Q: The target is a HEAT repeat domain-containing protein from Micromonospora, possibly just one domain of it: MDEAVRGLTSPHVVIRSHATCVLGDRRLGATVAWRVLPLLGQAVERDEDGTVRRLAILSLLSWQKDSRRYATVVRGALNDPAREVRETAAYWLREQDTDPPA

The starting binder is a nanobody: DVQLVESGGGLVQPGGSLRLSCAASGRPIGIYDMGWFRQAPGKAREFVVAISYSGTTYDAVSLEGRFTISRDNAKNTVYLQINSLRPEDTAVYYCASIKLIGDDPGLAELFAQYWGQGTLVTVSS

The predicted pose of the binder on its target:
Amino acid sequence: MDEAVRGLTSPHVVIRSHATCVLGDRRLGATVAWRVLPLLGQAVERDEDGTVRRLAILSLLSWQKDSRRYATVVRGALNDPAREVRETAAYWLREQDTDPPA
Amino acid sequence: DVQLVESGGGLVQPGGSLRLSCAASGRPIGIYDMGWFRQAPGKAREFVVAISYSGTTYDAVSLEGRFTISRDNAKNTVYLQINSLRPEDTAVYYCASIKLIGDDPGLAELFAQYWGQGTLVTVSS
């Protein structure tokens, strides 16, 4: 996990993409969600590459109900300059509307 | 969540063709990259083909282009066309949602999230 966290600040898109995907792996376990989810939220808001921002939203989706508190961050991505990010954000938000609250 | 169910497997002669289907339910799969994998008896599961959310395809070079993936997001389904079947293609074939990184399938299985149960393809020897 610490290597993935360091990978989030790499200058290389492939390394940041890999790090984002590692943090979306539910095999990390629910006990680390408190550390992982803020990092994914920051990637959605701040990463300069649309590929990384899309993958960050998909990784938030992998955390299911635990990621619901990031709805405001994902709603901001509805205005993202990259179409793939906007589409993924819309999908994530629809999934929150169809799932029962925790 | 997404549930994936493969179908279309069976017994075929060498040189024949099969089309496998992967029907998804629960939620639309159009935002996911999707892949096919296979596991022959006594071997590790291996990557076969992938298709990105945008429709770009990737295949394992060793399979010589005999395996073609396609998707129909309106039917929430992914397909695998297998041509020129050989006895070594005998395996259980699995559909999965994956994450392609840098348009490289090398890590596709590592980030697979949803897996089907598999469909058996047997090519007579």
């Amino acid at each position: 996990m610490d290597e993935a966290v360091r990978g989030l600040t790499s200058p290389h898109v492939v390394i940041r993409s890999h790090a984002t995907c590692v943090l979306g792996d539910r095999r990390l376990g629910a006990t680390v969600a408190w550390r992982v989810l803020p990092l994914l939220g920051q990637a959605v808001e701040r990463d300069e590459d649309g590929t990384v921002r899309r993958l960050a939203i998909l990784s938030l989706l992998s955390w299911q109900k635990d990621s619901r508190r990031y709805a405001t961050v994902v709603r901001g991505a509805l205005n993202d300059p990259a179409r793939e990010v906007r589409e993924t954000a819309a999908y994530w938000l629809r999934e929150q509307d169809t799932d029962p609250p925790a | 969540d997404v549930q994936l169910v493969e179908s279309g497997g069976g017994l075929v002669q060498p040189g024949g063709s099969l089309r496998l289907s992967c029907a998804a339910s629960g939620r639309p799969i159009g935002i996911y990259d999707m892949g096919w994998f296979r596991q022959a008896p006594g071997k590790a599961r291996e990557f076969v083909v992938a298709i990105s959310y945008s429709g770009t395809t990737y295949d394992a070079v060793s399979l010589e282009g005999r395996f073609t993936i396609s998707r129909d997001n309106a039917k929430n389904t992914v397909y695998l066309q297998i041509n020129s079947l050989r006895p070594e293609d005998t395996a259980v074939y699995y559909c999965a949602s994956i994450k392609l990184i840098g348009d490289d399938p090398g890590l596709a299985e590592l980030f697979a999230q949803y897996w089907g149960q598999g469909t058996l393809v047997t090519v007579s020897s």

Where does it sit?

A: On a mostly helical face, where the target's hydrophobic C21, L58 and Y91 lie among charged residues such as R54, E84 and E95. All structures and binding outcomes here come from computation, not measurement. Swaps are always in the binder, and the residues they touch are the target's.

Q: The first candidate has Y32V and G102E. Y32 in CDR1 grazes L58, L61 and Y91, and G102 in CDR3 grazes V14. What happens?

A: Predicted binding is much weaker, so the start remains the running best. No reliable pose emerges to show why.

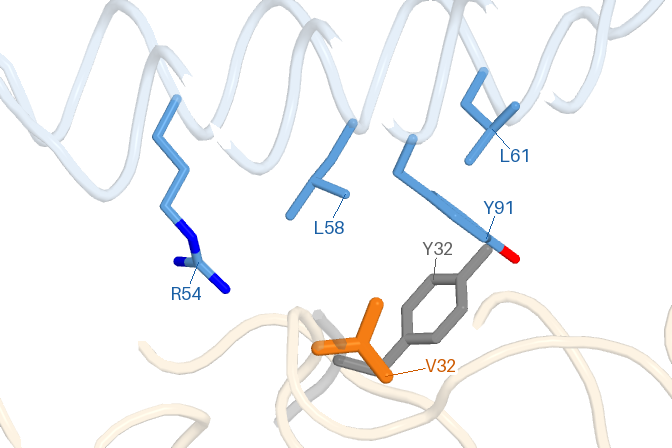
Y32V near R54, L58, L61 and Y91, with the old side chain gray, the new one orange and target residues blue. Dashes in these pictures mark polar contacts in a single prediction; the text follows the consensus of the predictions, so the two can differ.

Q: What about K99R and L107Y in CDR3? K99 rests on C21 and L55 and hydrogen-bonds to S59, while L107 brushes H18.

A: Predicted affinity increases, making this the running best. R99 contacts C21 and L58 and hydrogen-bonds to S59, S62 and the L58 backbone, while Y107 lies against H18. Arginine's extra hydrogen-bond donors and tyrosine's flat ring may both help.

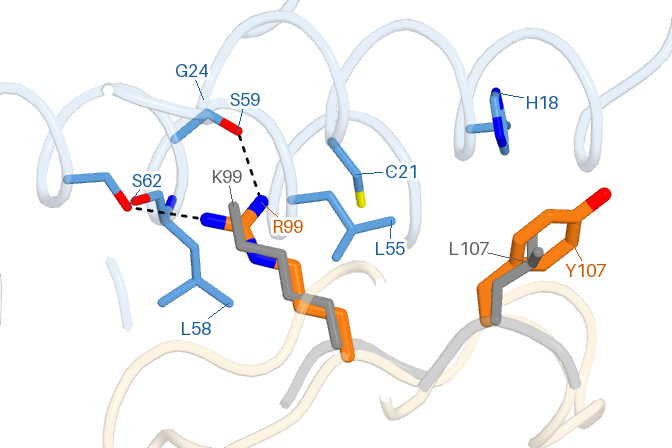
K99R and L107Y with target H18, C21, L58, S59 and S62.

Q: And Y32W, L100G and G102F? Y32 skims R54, L58, L61 and Y91, L100 has no lasting contact, and G102 skims V14.

A: The set is predicted to be beneficial and is carried forward. W32 presses against L58, L61 and Y91, hydrogen-bonding to Y91. F102 covers S17, H18 and C21, and G100 grazes C21 and L55. The larger rings probably fill loosely occupied space, outweighing contacts lost by the binder's P28 and R99.

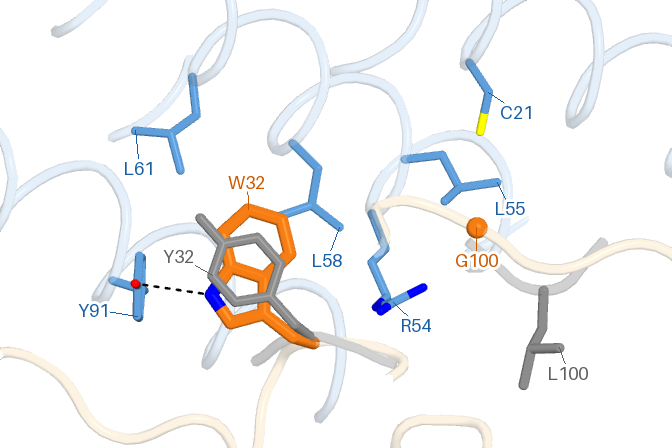
Y32W and L100G with target C21, L55, L58, L61 and Y91.

Q: What of I31Y and Q113F? I31 in CDR1 contacts E87 and Y91, its backbone hydrogen-bonding to R54. Q113 in CDR3 meets S62.

A: Predicted affinity decreases sharply. Those contacts persist and F113 adds Q64, but the binder's R27 leaves Y91. Crowding is a possible cause.

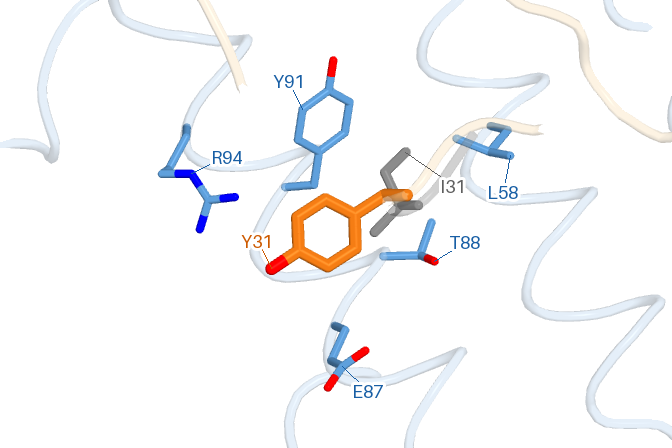
I31Y with target E87, T88 and Y91.

Q: How about Y107W and F111Y? Both old CDR3 rings touch H18, and F111 also touches C21 and V22.

A: The pair is predicted to be neutral and is not kept. Packing is preserved, and Y111 adds a hydrogen bond to H18, suggesting some tolerance for other aromatics.

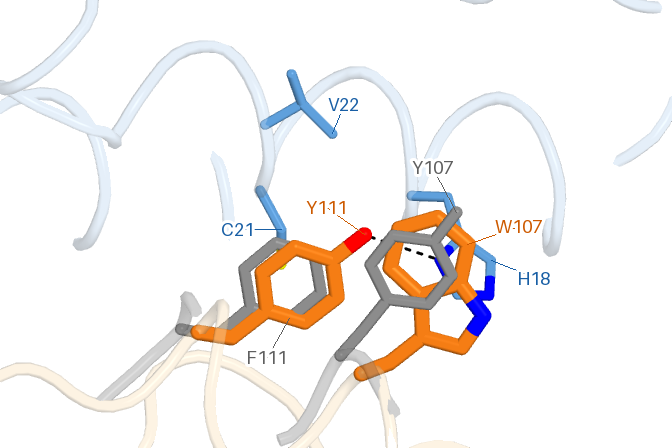
F111Y and Y107W with target H18, C21 and V22.

Q: Take R99Y, L110Q and F111L. R99 now hydrogen-bonds to the C21 backbone and contacts G24 and L58. L110 brushes the target's D25 and R27, and F111 covers H18, C21 and V22.

A: Predicted binding is far weaker, with no dependable placement. Losing arginine's hydrogen bond or phenylalanine's broad face might be responsible.

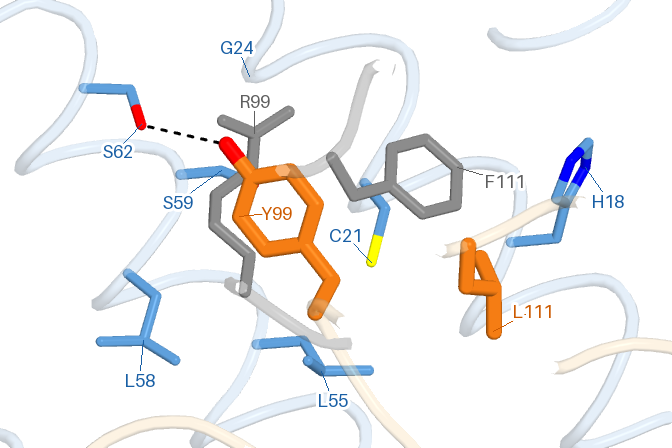
R99Y and F111L with target H18, C21, G24 and L58.

Q: And R27E with W32Y? R27 in CDR1 contacts Y91, hydrogen-bonds to the R94 backbone and forms a salt bridge with E95. W32 sits against L58, L61 and Y91.

A: Together they are predicted to be strongly deleterious. E27 only grazes Y91, and Y32 only R54. E95 likely repels the glutamate, and the smaller ring may fill less space.

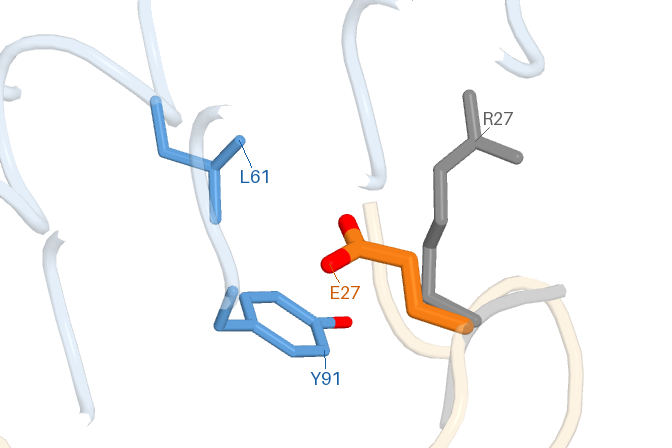
R27E with target L61 and Y91, the old binder laid onto the new pose.

Q: What about D103E and G106S, at CDR3 positions with no persistent target contact?

A: Predicted binding is stronger, and this candidate becomes the running best. Neither new residue engages the target steadily. The binder's R27 loses a close like-charge approach to R94, but the contacts don't clearly explain the gain.

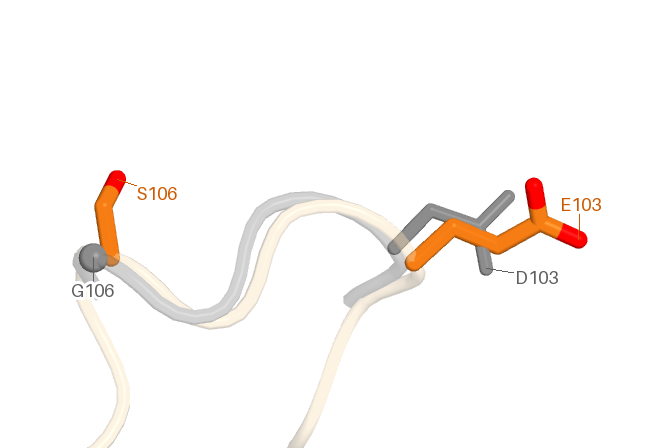
D103E and G106S, with no target residue close enough to draw.

Q: Consider I31L and Y53R. I31 touches R54, E87 and Y91, while Y53 in CDR2 lies against R54 and E84.

A: Predicted affinity decreases greatly. The pose shifts and L31 loses E87. R53 forms a salt bridge with E84 but sits beside the positive R54, which may repel it.

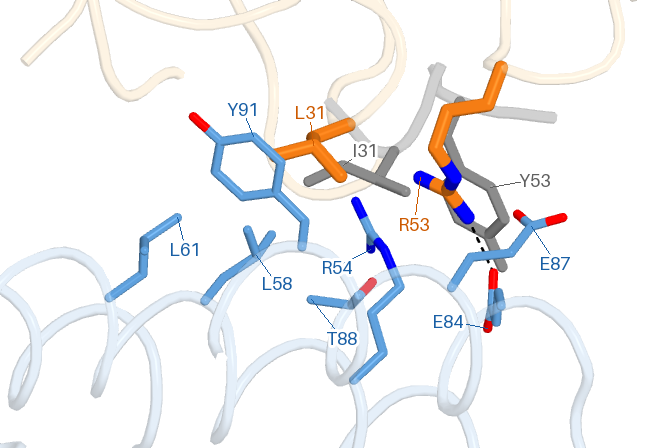
I31L and Y53R with target R54, E84, E87 and Y91.

Q: How do R99L and F102P fare? R99 touches C21, G24, L58 and S62, and F102 touches S17, H18 and C21.

A: They are predicted to be highly deleterious, and the pose is uncertain. Leucine's side chain cannot hydrogen-bond, and proline may distort the loop.

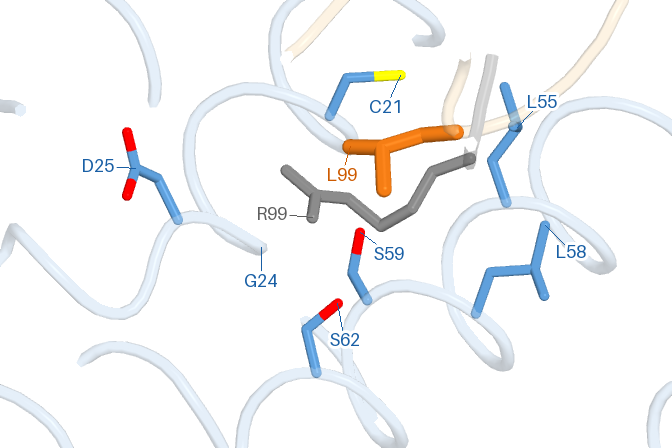
R99L with target C21, G24, L58 and S62.

Q: And R27K with F111I? R27 now reaches Y91, R94, E95 and T98, while F111 covers H18, C21 and V22.

A: Predicted binding is much weaker. K27 keeps Y91 and the E95 salt bridge but loses the hydrogen bonds to R94 and T98. I111 merely brushes C21. Preserving charge and hydrophobicity seems insufficient.

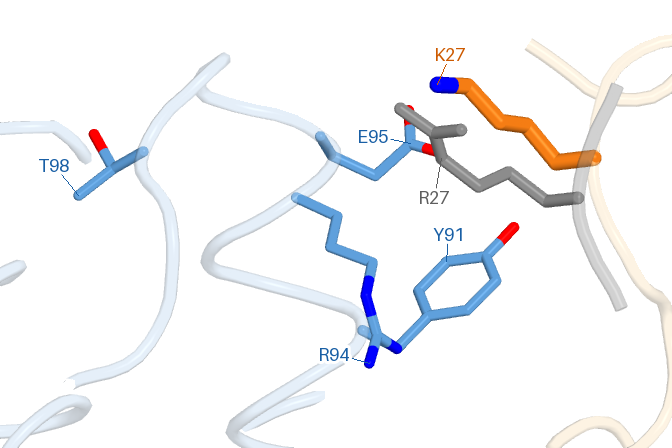
R27K with target Y91, R94, E95 and T98.

Q: What of Y53Q and Y114W? Y53 meets R54 and E84, and Y114 in CDR3 skims Y91.

A: There is a large decrease in predicted affinity. Q53 retains only R54, and W114 has no stable contact. A ring at 53 may span the charged pair better.

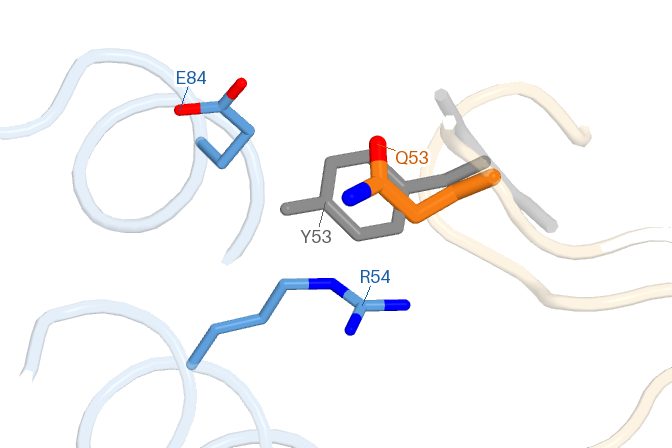
Y53Q with target R54 and E84.

Q: Take P28D and R99S. P28 in CDR1 grazes Y91, and R99 spans C21, G24, L58 and S62.

A: This candidate is predicted to be strongly deleterious. The binder shifts, D28 hydrogen-bonds to Y91, and S99 reaches only C21. Serine is probably too short to replace arginine.

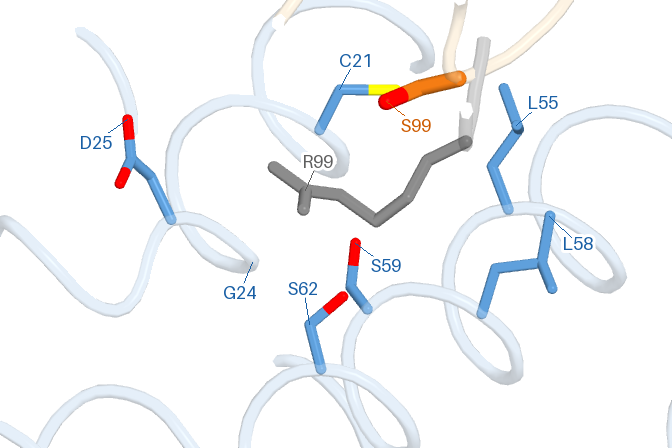
R99S with target C21, G24, L58 and S62.

Q: And R99W with L110I? R99 has those same partners, and L110 rests on D25.

A: Predicted binding is far weaker, with no trustworthy pose. A rigid ring may not fit where flexible arginine does.

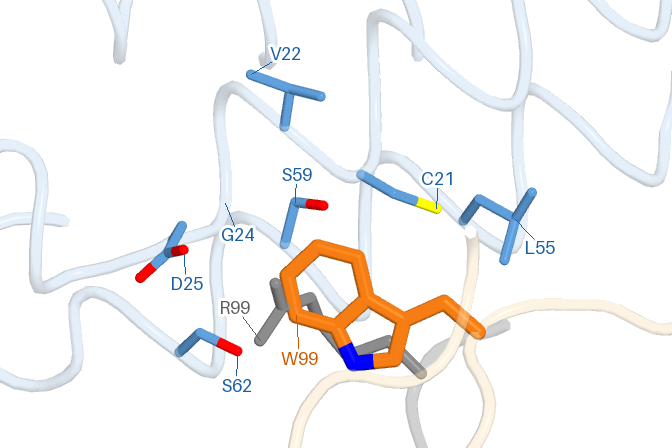
R99W with target C21, G24, D25 and S62.

Q: How about R27G, G100L and F111Y? R27 engages Y91, R94, E95 and T98, G100 brushes C21 and L55, and F111 covers H18, C21 and V22.

A: Predicted affinity decreases steeply. L100 meets S17, C21 and L55, and Y111 hydrogen-bonds to H18 but loses V22. G27 only skims Y91, and the binder's D33 loses its salt bridge with R54. The lost charge pairing plausibly outweighs the new packing.

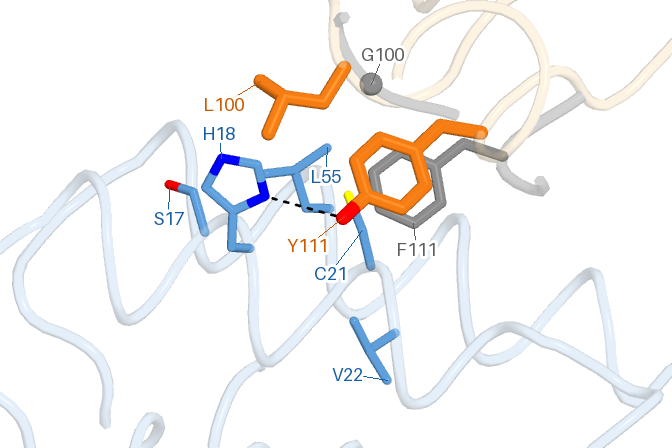
F111Y and G100L with target S17, H18, C21, V22 and L55.

Q: Consider I31L, F102W and Y107F. I31 touches R54, E87 and Y91, F102 touches S17, H18 and C21, and Y107 touches H18.

A: The trio is predicted to be highly deleterious. All three keep their partners, but hydrogen bonds from the binder's R27 to R94 and W32 to Y91 disappear, so the harm may be indirect.

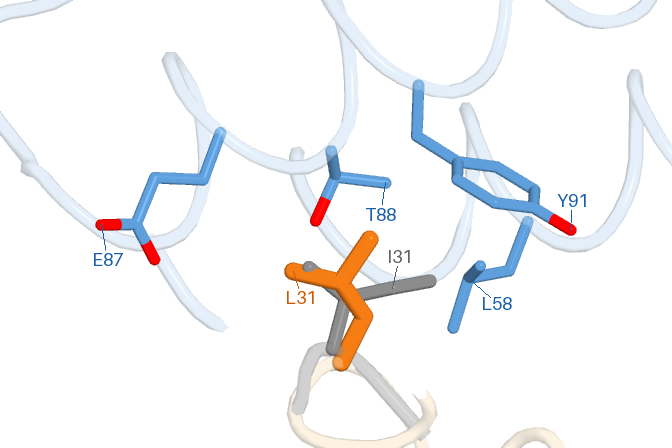
I31L with target L58, E87, T88 and Y91.

Q: What about Y53N, Y107F and Y114F? Y53 lies on R54 and E84, Y107 lies on H18, and Y114 grazes Y91.

A: Predicted binding is weaker. N53 contacts R54 and hydrogen-bonds to E84, F107 keeps H18, and F114 has no lasting partner. Losing the ring at 53 or the other hydroxyls could matter.

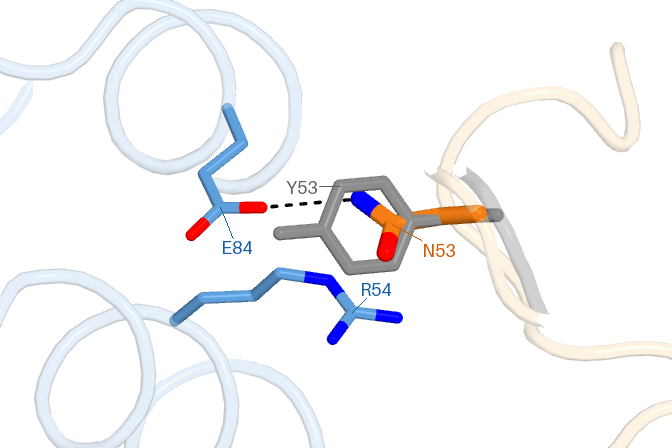
Y53N with target R54 and E84.

Q: And R27K with Y53L? R27 engages Y91, R94, E95 and T98, and Y53 meets R54 and E84.

A: Predicted affinity decreases greatly. K27 holds only Y91 and E95, and L53 only R54. Both replacements probably lack the reach and hydrogen-bonding range of the originals.

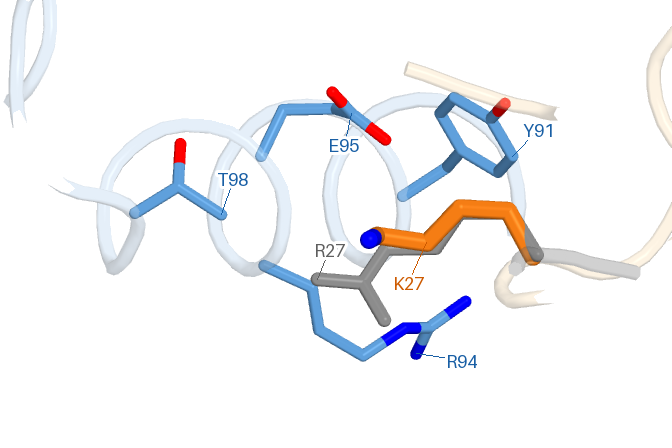
R27K with target Y91, R94, E95 and T98.

Q: Which design is best overall?

A: The one carrying Y32W, K99R, L100G, G102F, D103E, G106S and L107Y, whose predicted binding is far stronger than the start's: DVQLVESGGGLVQPGGSLRLSCAASGRPIGIWDMGWFRQAPGKAREFVVAISYSGTTYDAVSLEGRFTISRDNAKNTVYLQINSLRPEDTAVYYCASIRGIFEDPSYAELFAQYWGQGTLVTVSS

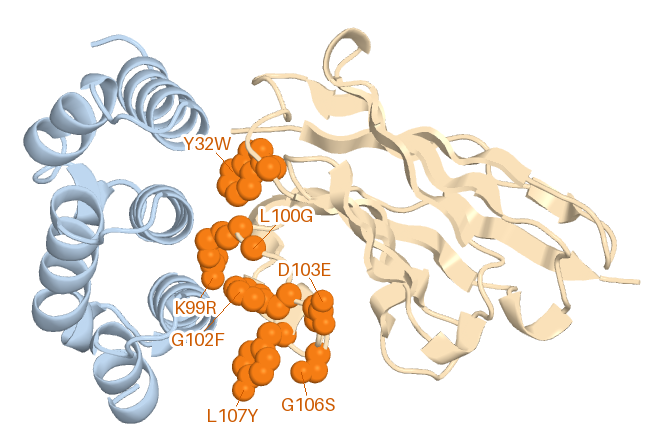
The final complex, target pale blue and binder pale orange, with side chains that differ from the start as orange spheres.

Q: What does this target want from a binder?

A: Swaps always come in groups here, so individual roles are inferred. The predictions favor aromatics on two patches: the binder's W32 against L58, L61 and Y91, and its F102, Y107 and F111 around H18 and C21. They favor arginine at binder positions 27 and 99, the first pairing with E95 and both offering long-reaching hydrogen bonds. Around the target's R54, they favor keeping the binder's I31, D33 and Y53. Away from direct contact, they prefer E103 with S106, for unclear reasons.

They disfavor candidates that replace either arginine, even with lysine, put leucine or tyrosine at 31, or remove the ring at 32, 53, 102 or 111.